Student: The target is a copper-transporting P-type ATPase, possibly just one domain: MKKTYKIEVDCANCANLMEDAARKTPGVASATVNFMTQKMNVEFEEGQDPGQVMKAVLKACRKVEPDCEIEL

The starting binder is an antibody Fv: VH: QVQLVQSGAEVKKPGASVKVSCKAFGYTFTSYYMHWVRQAPGQGLEWVGWIFLQFGVTNYAQKFQGRVTMTRDTSISTAYMELSRLRSDDTAVYYCARSQGLKGYLDIWGQGTMVTVSS VL: DIQMTQSPSSVSASVGDRVTIACRASESISDRLNWYQQRPGKAPQLLIYAASTLQSGVPSRFSGSGSGTDFTLTINSLQPEDFATYYCQQKPGLRLTFGGGTKLEIK

Folding the sequences together gives this model.
């Protein structure tokens, strides 16, 4: 299952860092963060609750950038 | 000097549209978000939305979703806000204001554009 | 859906007084709370960003404090030019909201 979320990223490197944090989060099969569109695309592992996984994704992103916001 | 200069006052009838412009001077236009904030006479500040000027990605307050369109022309360093299906309670001063980074503070403001909607 | 409450709605004070204005968010917003001054007939101007950082050119008699949900703007030794309306503004997620404003009248 794939879902798309709005995310604020103000530079290309910032987008890469958020993407890496999402990819390392348990329950995420794949993720991309697109600087041009301001969107995070997430594919979830089977049997995962997207809401719970995305709370963990946001937490992981905030360890890298405390001001990170994702519209969940 | 860093400044934002807005288009002149507008008088409109209910049901019409208005497009306000905001021209930037003295800085790299595309590195910023541009916000639009309105203030009805005697009232407080109301956020309308933002546009990320580099790519044109927008985010609107729910109240204005479907009636507002924010655009920009990077070749002339100008942002625009268009509000359609005007009604009398859209009468306000409309400000543009820029922000940089993720903390969302508005460090430079335009002078404001009065939009009056009356029959 | 973070709500912002600003208080008081108005205050009268004398030159030299200390004035404190409060802003409360319904949920934690970290330090993403900013303060603006608007003099009559003028556009707002940024005073304080990130809860406590003074914008360049703002007099040191202004200070901001707080984090999470409760924030204050303090003006020490009020001056006649401080007659204005003050707004807090938060950034909950990807959106901005303003407090209702506090009108400061100088006796």
């Amino acid at each position: 299952m794939k879902k798309t979320y709005k995310i604020e990223v103000d530079c290309a490197n910032c987008a890469n860092l958020m993407e890496d944090a999402a990819r390392k989060t348990p329950g995420v099969a794949s993720a991309t963060v697109n600087f041009m569109t301001q969107k995070m695309n997430v594919e979830f592992e089977e049997g995962q609750d997207p809401g719970q996984v995305m709370k963990a994704v946001l937490k992981a992103c905030r360890k890298v950038e405390p001001d990170c916001e994702i519209e969940l | 000097q860093v400044q934002l200069v807005q288009s002149g006052a507008e008088v409109k009838k209910p049901g019409a549209s208005v497009k306000v412009s905001c021209k930037a001077f003295g800085y790299t236009f595309t590195s910023y978000y541009m916000h639009w904030v309105r203030q009805a006479p005697g009232q407080g500040l109301e956020w309308v939305g933002w546009i990320f000027l580099q790519f044109g990605v927008t985010n609107y307050a729910q109240k204005f979703q479907g009636r507002v369109t924010m655009t920009r022309d990077t070749s002339i360093s100008t942002a625009y806000m268009e509000l359609s299906r005007l009604r009398s309670d859209d009468t306000a001063v409309y400000y543009c204001a820029r922000s940089q980074g993720l903390k969302g503070y508005l460090d430079i403001w335009g002078q404001g554009t009065m939009v009056t909607v009356s029959s | 859906d973070i709500q912002m409450t600003q208080s008081p709605s108005s205050v009268s004070a004398s030159v030299g007084d200390r004035v404190t204005i409060a802003c409360r968010a319904s949920e934690s917003i970290s330090d993403r709370l900013n303060w603006y001054q608007q003099r009559p007939g003028k556009a707002p101007q940024l005073l304080i960003y990130a809860a406590s950082t003074l914008q360049s050119g703002v007099p040191s008699r202004f200070s901001g404090s707080g984090s999470g949900t409760d924030f204050t703007l303090t003006i020490n030794s009020l001056q006649p030019e401080d007659f204005a309306t003050y707004y807090c503004q938060q950034k909950p997620g990807l959106r901005l909201t303003f407090g209702g404003g506090t009108k400061l009248e100088i006796k």

Where do they meet?

Tutor: Numbering sequentially along each chain, heavy CDR2 covers target Phe35 through Gln38. Heavy CDR3 and the light chain face an acidic surface including target Glu8, Asp10, Asp67 and Glu69. All structures and binding outcomes here are computational estimates, not measurements.

Student: What happens with heavy W50K + light L94H?

Tutor: Heavy Trp50 rests on target Glu8, and light Leu94 against target Lys6, Glu8, Glu69 and Glu71. The modelled interaction gets weaker. The mutant has no reliable pose, but either polar replacement may sacrifice packing.

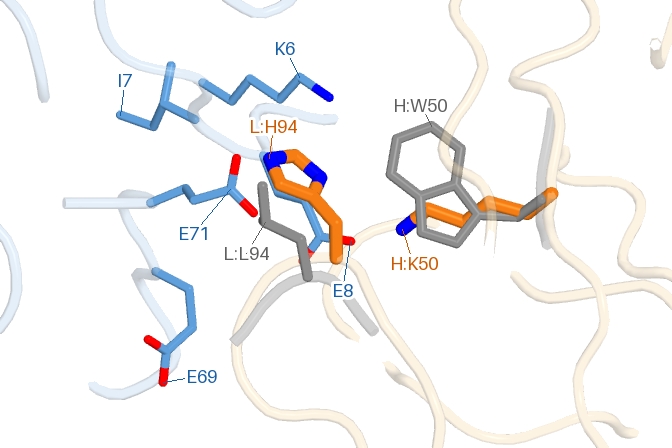
Heavy W50K + light L94H overlaid on the earlier pose, with old side chains gray, new ones orange, and target residues, including Lys6, Glu8 and Glu69, blue. These views use one predicted model apiece and draw its polar contacts as dashes; the text goes by what most predictions agree on, which may be fewer bonds.

Student: And heavy N59F + light L94V?

Tutor: Heavy Asn59 grazes target Lys6, which light Leu94 also contacts. This is a predicted loss, with uncertain geometry. Valine may fit less well than leucine, though either swap could be responsible.

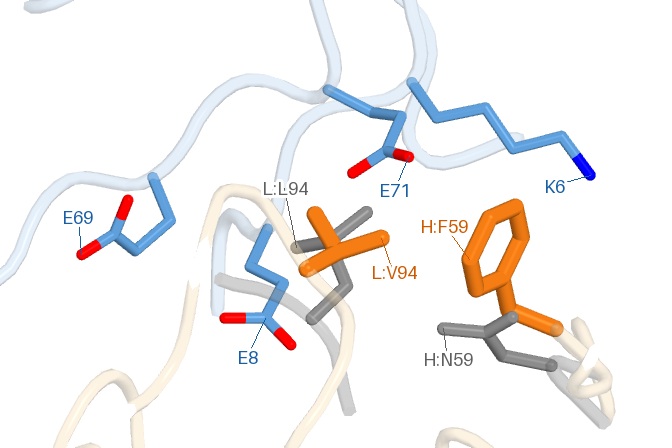
Heavy N59F + light L94V with target Lys6, Glu8, Glu69 and Glu71.

Student: What about heavy L102F?

Tutor: Heavy Leu102, in CDR3, lies against target Glu8, Asp10, Glu65 and Asp67. The swap is predicted to be harmless but no improvement, so it is not kept. The ring retains target Glu65 and Asp67 and reaches Val9, Cys14, Met18 and Cys68, while heavy Lys103 stops packing against target Asp67. Gains and losses may cancel.

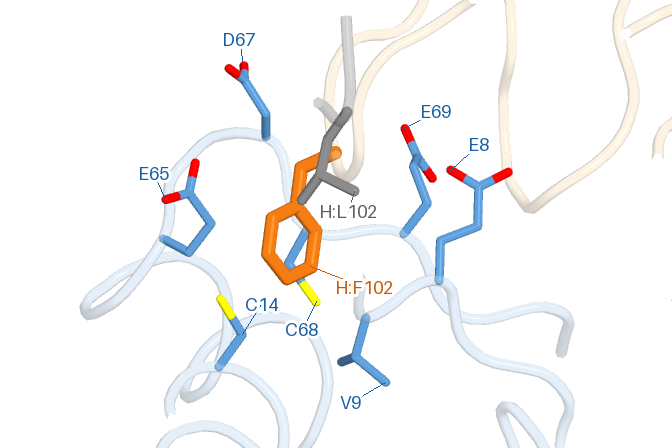
Heavy L102F with target Val9, Cys14, Glu65, Asp67 and Cys68.

Student: How does heavy Q100E + G101R fare?

Tutor: Heavy Gln100 has no consistent partner, and heavy Gly101 just brushes target Asp10. Predicted binding weakens. The new contacts are unclear, but the loop may need glycine's small size or flexibility.

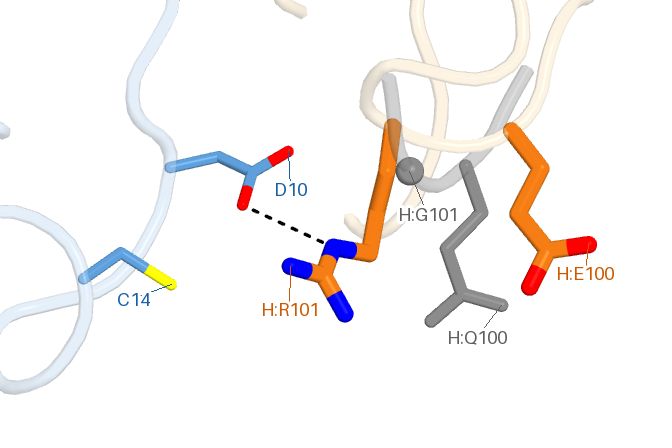
Heavy Q100E + G101R with target Asp10 and Cys14.

Student: And heavy F55Y + K103R?

Tutor: Heavy Phe55 sits against target Phe35 and Met36, while heavy Lys103 forms a salt bridge with target Asp67. The pair is predicted to be harmful. No dependable pose emerges, though a hydroxyl might suit that nonpolar patch poorly.

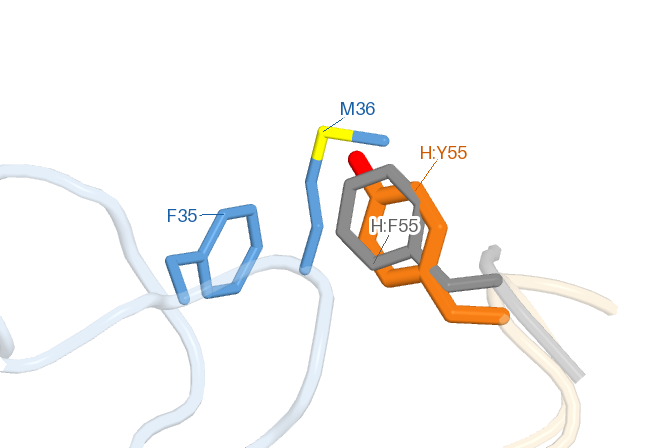
Heavy F55Y with target Phe35 and Met36.

Student: What does light K91Q + L94V do?

Tutor: Both CDR3 residues meet target Glu8, Lys91 through a salt bridge and Leu94 through packing. The predicted loss is large, and the pose unresolved. Removing a positive charge beside acids plausibly contributes, but the shorter valine may too.

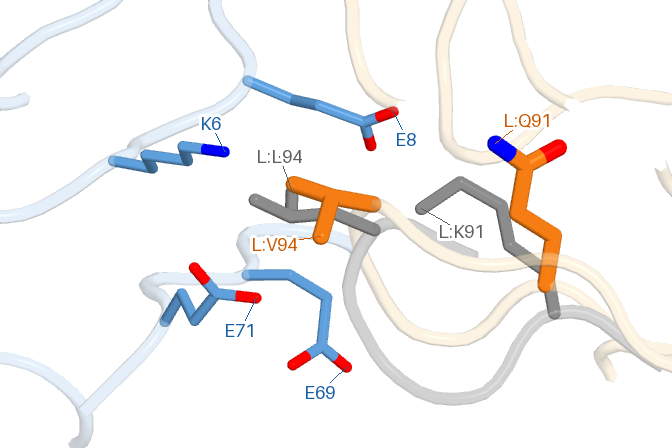
Light K91Q + L94V overlaid on the earlier pose, with target Lys6, Glu8 and Glu69.

Student: What about heavy F55Y + light G93R?

Tutor: Heavy Phe55 covers target Phe35 and Met36, and light Gly93 skims target Glu8 and Glu69. The modelled interaction gets much weaker. Without a trustworthy structure, contacts cannot explain why.

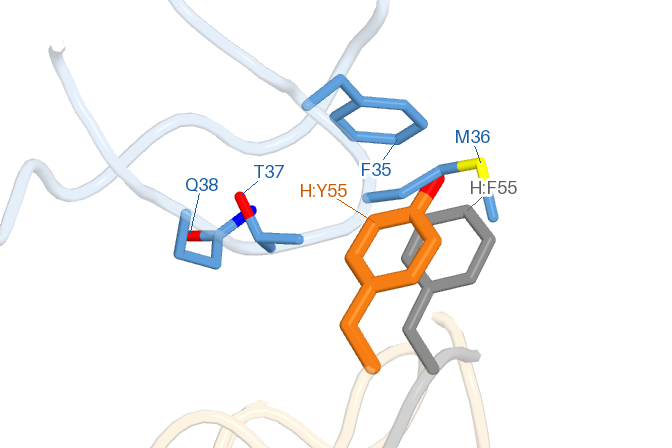
Heavy F55Y with target Phe35, Met36, Thr37 and Gln38.

Student: And heavy Y33D + F52Y?

Tutor: Heavy Tyr33, in CDR1, lightly touches target Glu8, Val9, Asp10 and Gln38, while heavy Phe52 leans on target Phe35 and Gln38. A large predicted loss follows. Placement is uncertain, but the target's acids could repel the new aspartate.

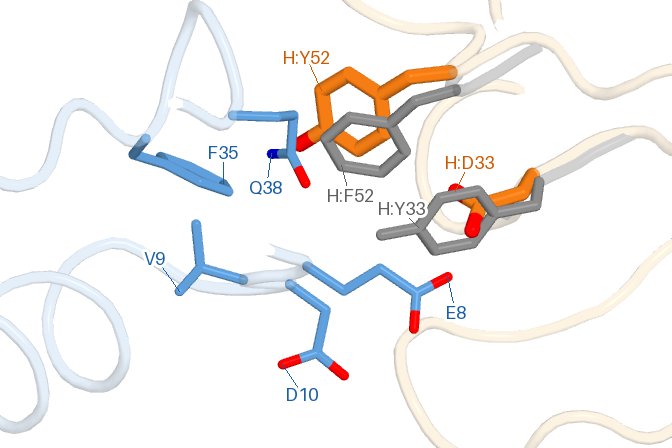
Heavy Y33D + F52Y overlaid on the earlier pose, with target Glu8, Asp10, Phe35 and Gln38.

Student: How about heavy G101T + light L94F?

Tutor: Heavy Gly101 borders target Asp10, and light Leu94 nestles among target Lys6, Glu8, Glu69 and Glu71. Predicted binding falls sharply. The geometry is doubtful, but either larger side chain could crowd its site.

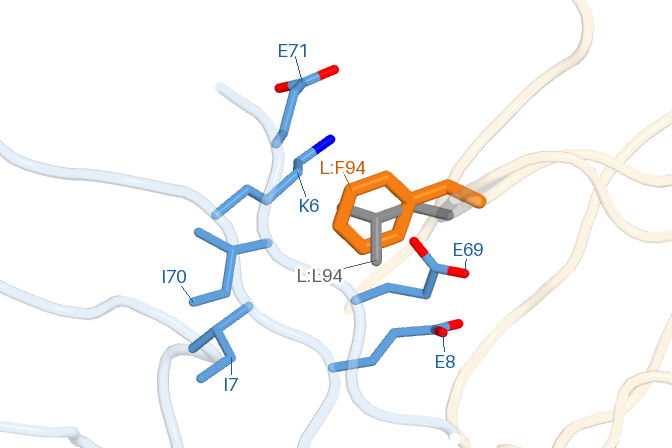
Light L94F with target Lys6, Glu8, Glu69 and Glu71.

Student: What of heavy F52S alone?

Tutor: Heavy Phe52 lies against target Phe35 and Gln38. The swap is predicted to be very harmful. The mutant cannot be placed reliably, but serine probably offers too little hydrophobic bulk.

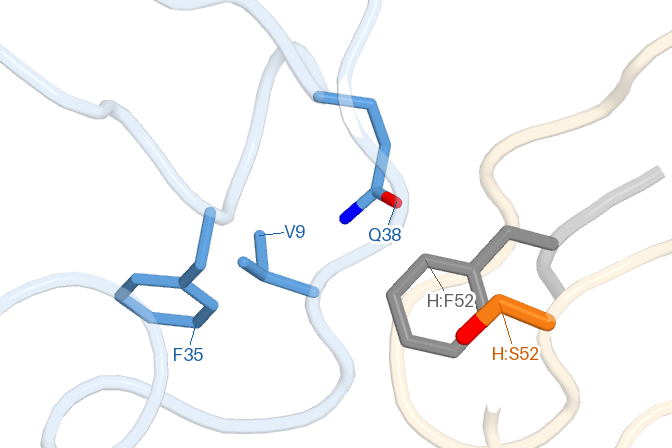
Heavy F52S with target Val9, Phe35 and Gln38.

Student: And light G93R by itself?

Tutor: Light Gly93 makes only glancing contact with target Glu8 and Glu69. The modelled interaction gets weaker, and the pose is unsettled. Arginine may be too bulky here, despite its complementary charge.

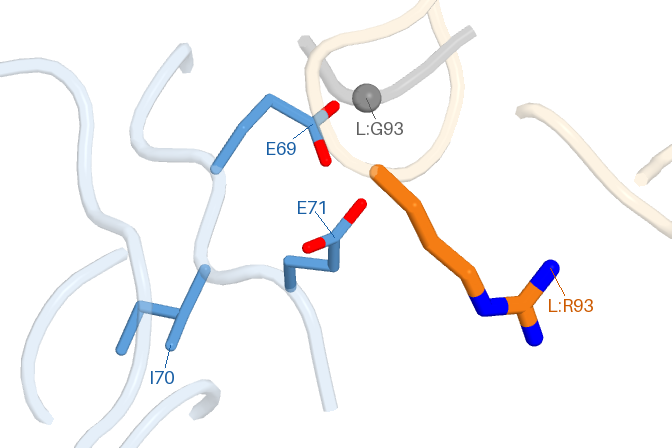
Light G93R with target Glu69, Ile70 and Glu71.

Student: What does light P92G do?

Tutor: Light Pro92, in CDR3, has no lasting contact with the target. The swap brings a predicted gain, and this mutant replaces the start as the working design. Glycine itself only grazes target Glu69, but heavy Tyr33 now packs against and hydrogen-bonds to target Glu8, and light Arg32 gains a salt bridge with target Asp67. A more flexible loop may let both chains settle better.

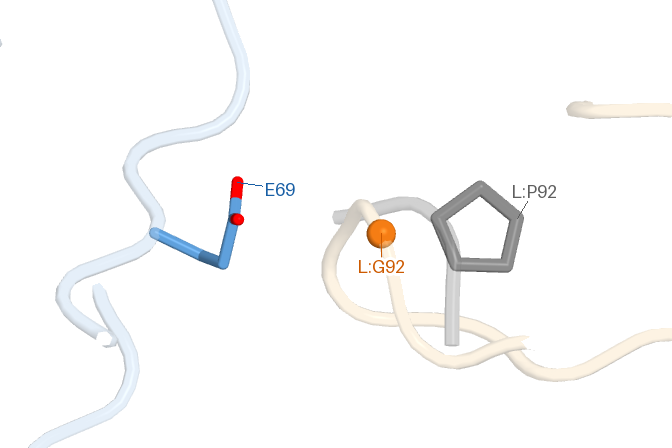
Light P92G with target Glu69.

Student: What if heavy N59W is added?

Tutor: Heavy Asn59, in CDR2, just reaches target Lys6. The result is a predicted loss, so the working design stays. Tryptophan lies against target Lys6 and Glu71, and heavy Leu102 gains contact with target Asp10. These contacts look favorable and don't explain the loss.

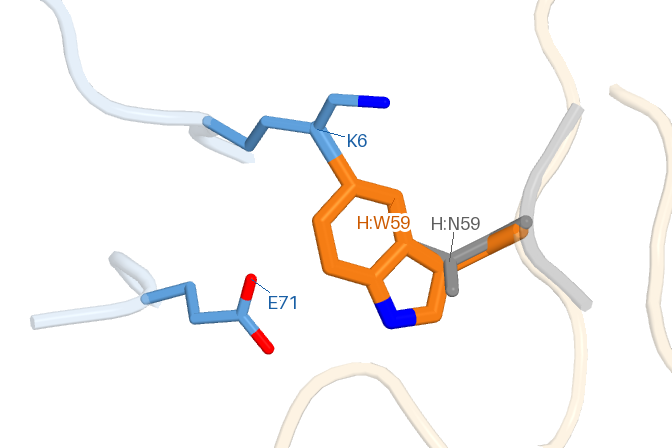
Heavy N59W with target Lys6 and Glu71.

Student: And heavy W50P + light G93D?

Tutor: In the working design, heavy Trp50 brushes target Gln38, and light Gly93 skims target Glu69. The modelled interaction gets far weaker, leaving no credible pose. Proline could distort the backbone, and aspartate could repel target Glu69.

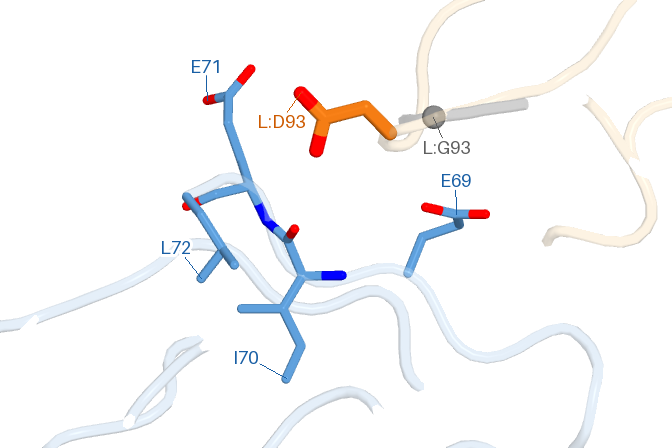
Light G93D overlaid on the earlier pose, with target Glu69, Ile70, Glu71 and Leu72.

Student: How does heavy F52I + light G93N fare?

Tutor: Heavy Phe52 now rests on target Asp10 and Phe35, while light Gly93 still skims target Glu69. The pair is predicted to be helpful and joins the working design. Isoleucine packs against target Gln38. Target Glu69 gains hydrogen bonds from the backbones of light Asn93 and Leu94, plus a salt bridge with light Lys91. Isoleucine may preserve enough hydrophobic bulk while the light loop fits more closely, but neither swap can be credited alone.

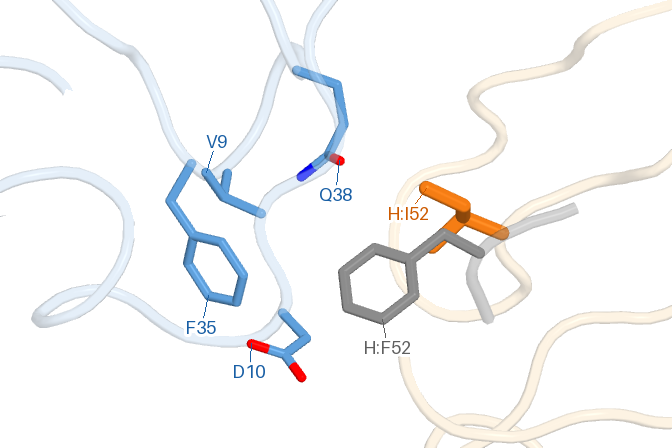
Heavy F52I with target Val9, Asp10, Phe35 and Gln38.

Student: What about heavy L102F + light R32K?

Tutor: Heavy Leu102 contacts target Glu8, Asp10, Glu65 and Asp67. Light Arg32, in CDR1, forms salt bridges with target Asp67 and Glu69, though it lies near target Arg62. The predicted loss is large, and the new contacts are uncertain. Since heavy L102F is neutral in the starting design, suspicion falls on lysine, which may not span both acids as arginine does. The background has changed, however, so that is only an inference.

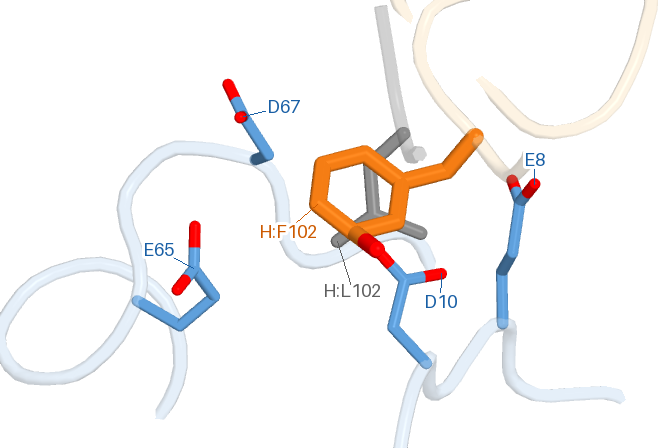
Heavy L102F with target Glu8, Asp10, Glu65 and Asp67.

Student: And heavy Y33K + N59W?

Tutor: Heavy Tyr33 packs against and hydrogen-bonds to target Glu8, while heavy Asn59 now has no regular partner. The modelled interaction gets stronger, and both swaps are kept. Lysine forms salt bridges with target Glu8 and Asp10, and tryptophan rests on target Lys6, although light Leu94 loses contact with target Ile70. The new charge pairing is a plausible reason, given the earlier predicted loss with heavy N59W, but no mutant isolates it.

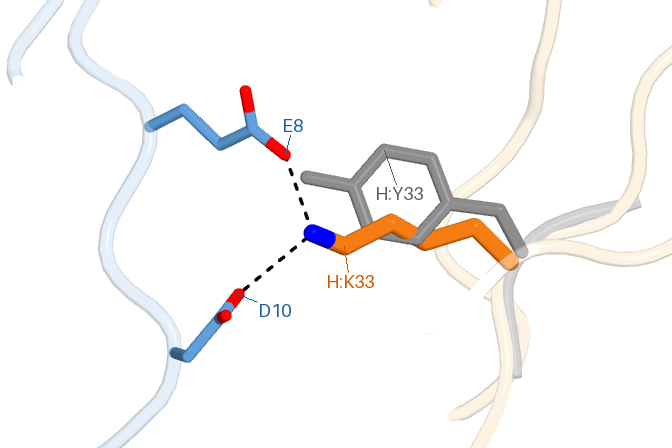
Heavy Y33K with target Glu8 and Asp10.

Student: Which design comes out best overall?

Tutor: That one, with heavy Y33K + F52I + N59W and light P92G + G93N. It shows a large predicted gain over the start, with a confidently modelled interface. Its sequence is: VH: QVQLVQSGAEVKKPGASVKVSCKAFGYTFTSYKMHWVRQAPGQGLEWVGWIILQFGVTWYAQKFQGRVTMTRDTSISTAYMELSRLRSDDTAVYYCARSQGLKGYLDIWGQGTMVTVSS VL: DIQMTQSPSSVSASVGDRVTIACRASESISDRLNWYQQRPGKAPQLLIYAASTLQSGVPSRFSGSGSGTDFTLTINSLQPEDFATYYCQQKGNLRLTFGGGTKLEIK

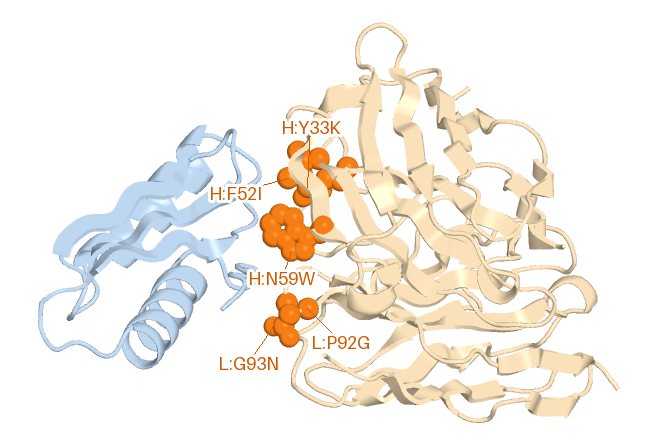
The final complex, with the target pale blue, the binder pale orange, and side chains that differ from the start as orange spheres.

Student: So what does this target want from a binder?

Tutor: The predictions favor well-placed positive charges facing its acids. Heavy Lys33 pairs with target Glu8 and Asp10, heavy Lys103 with target Asp67, light Arg32 with target Asp67 and Glu69, light Lys91 with target Glu8 and Glu69, and light Arg95 with target Glu71.

They also favor hydrophobic packing, with heavy Ile52, Phe55 and Val57 over target Phe35 through Gln38, and heavy Trp50, heavy Leu102 and light Leu94 around target Glu8. In light CDR3, Gly92 and Asn93 accompany a backbone that hydrogen-bonds to target Glu69.

They argue against serine at heavy 52 and arginine at light 93. More tentatively, since the evidence comes from paired swaps, they disfavor adding acids near the target's own, putting a hydroxyl on heavy Phe55, enlarging heavy Gly101, or replacing heavy Trp50 or light Arg32, Lys91 or Leu94.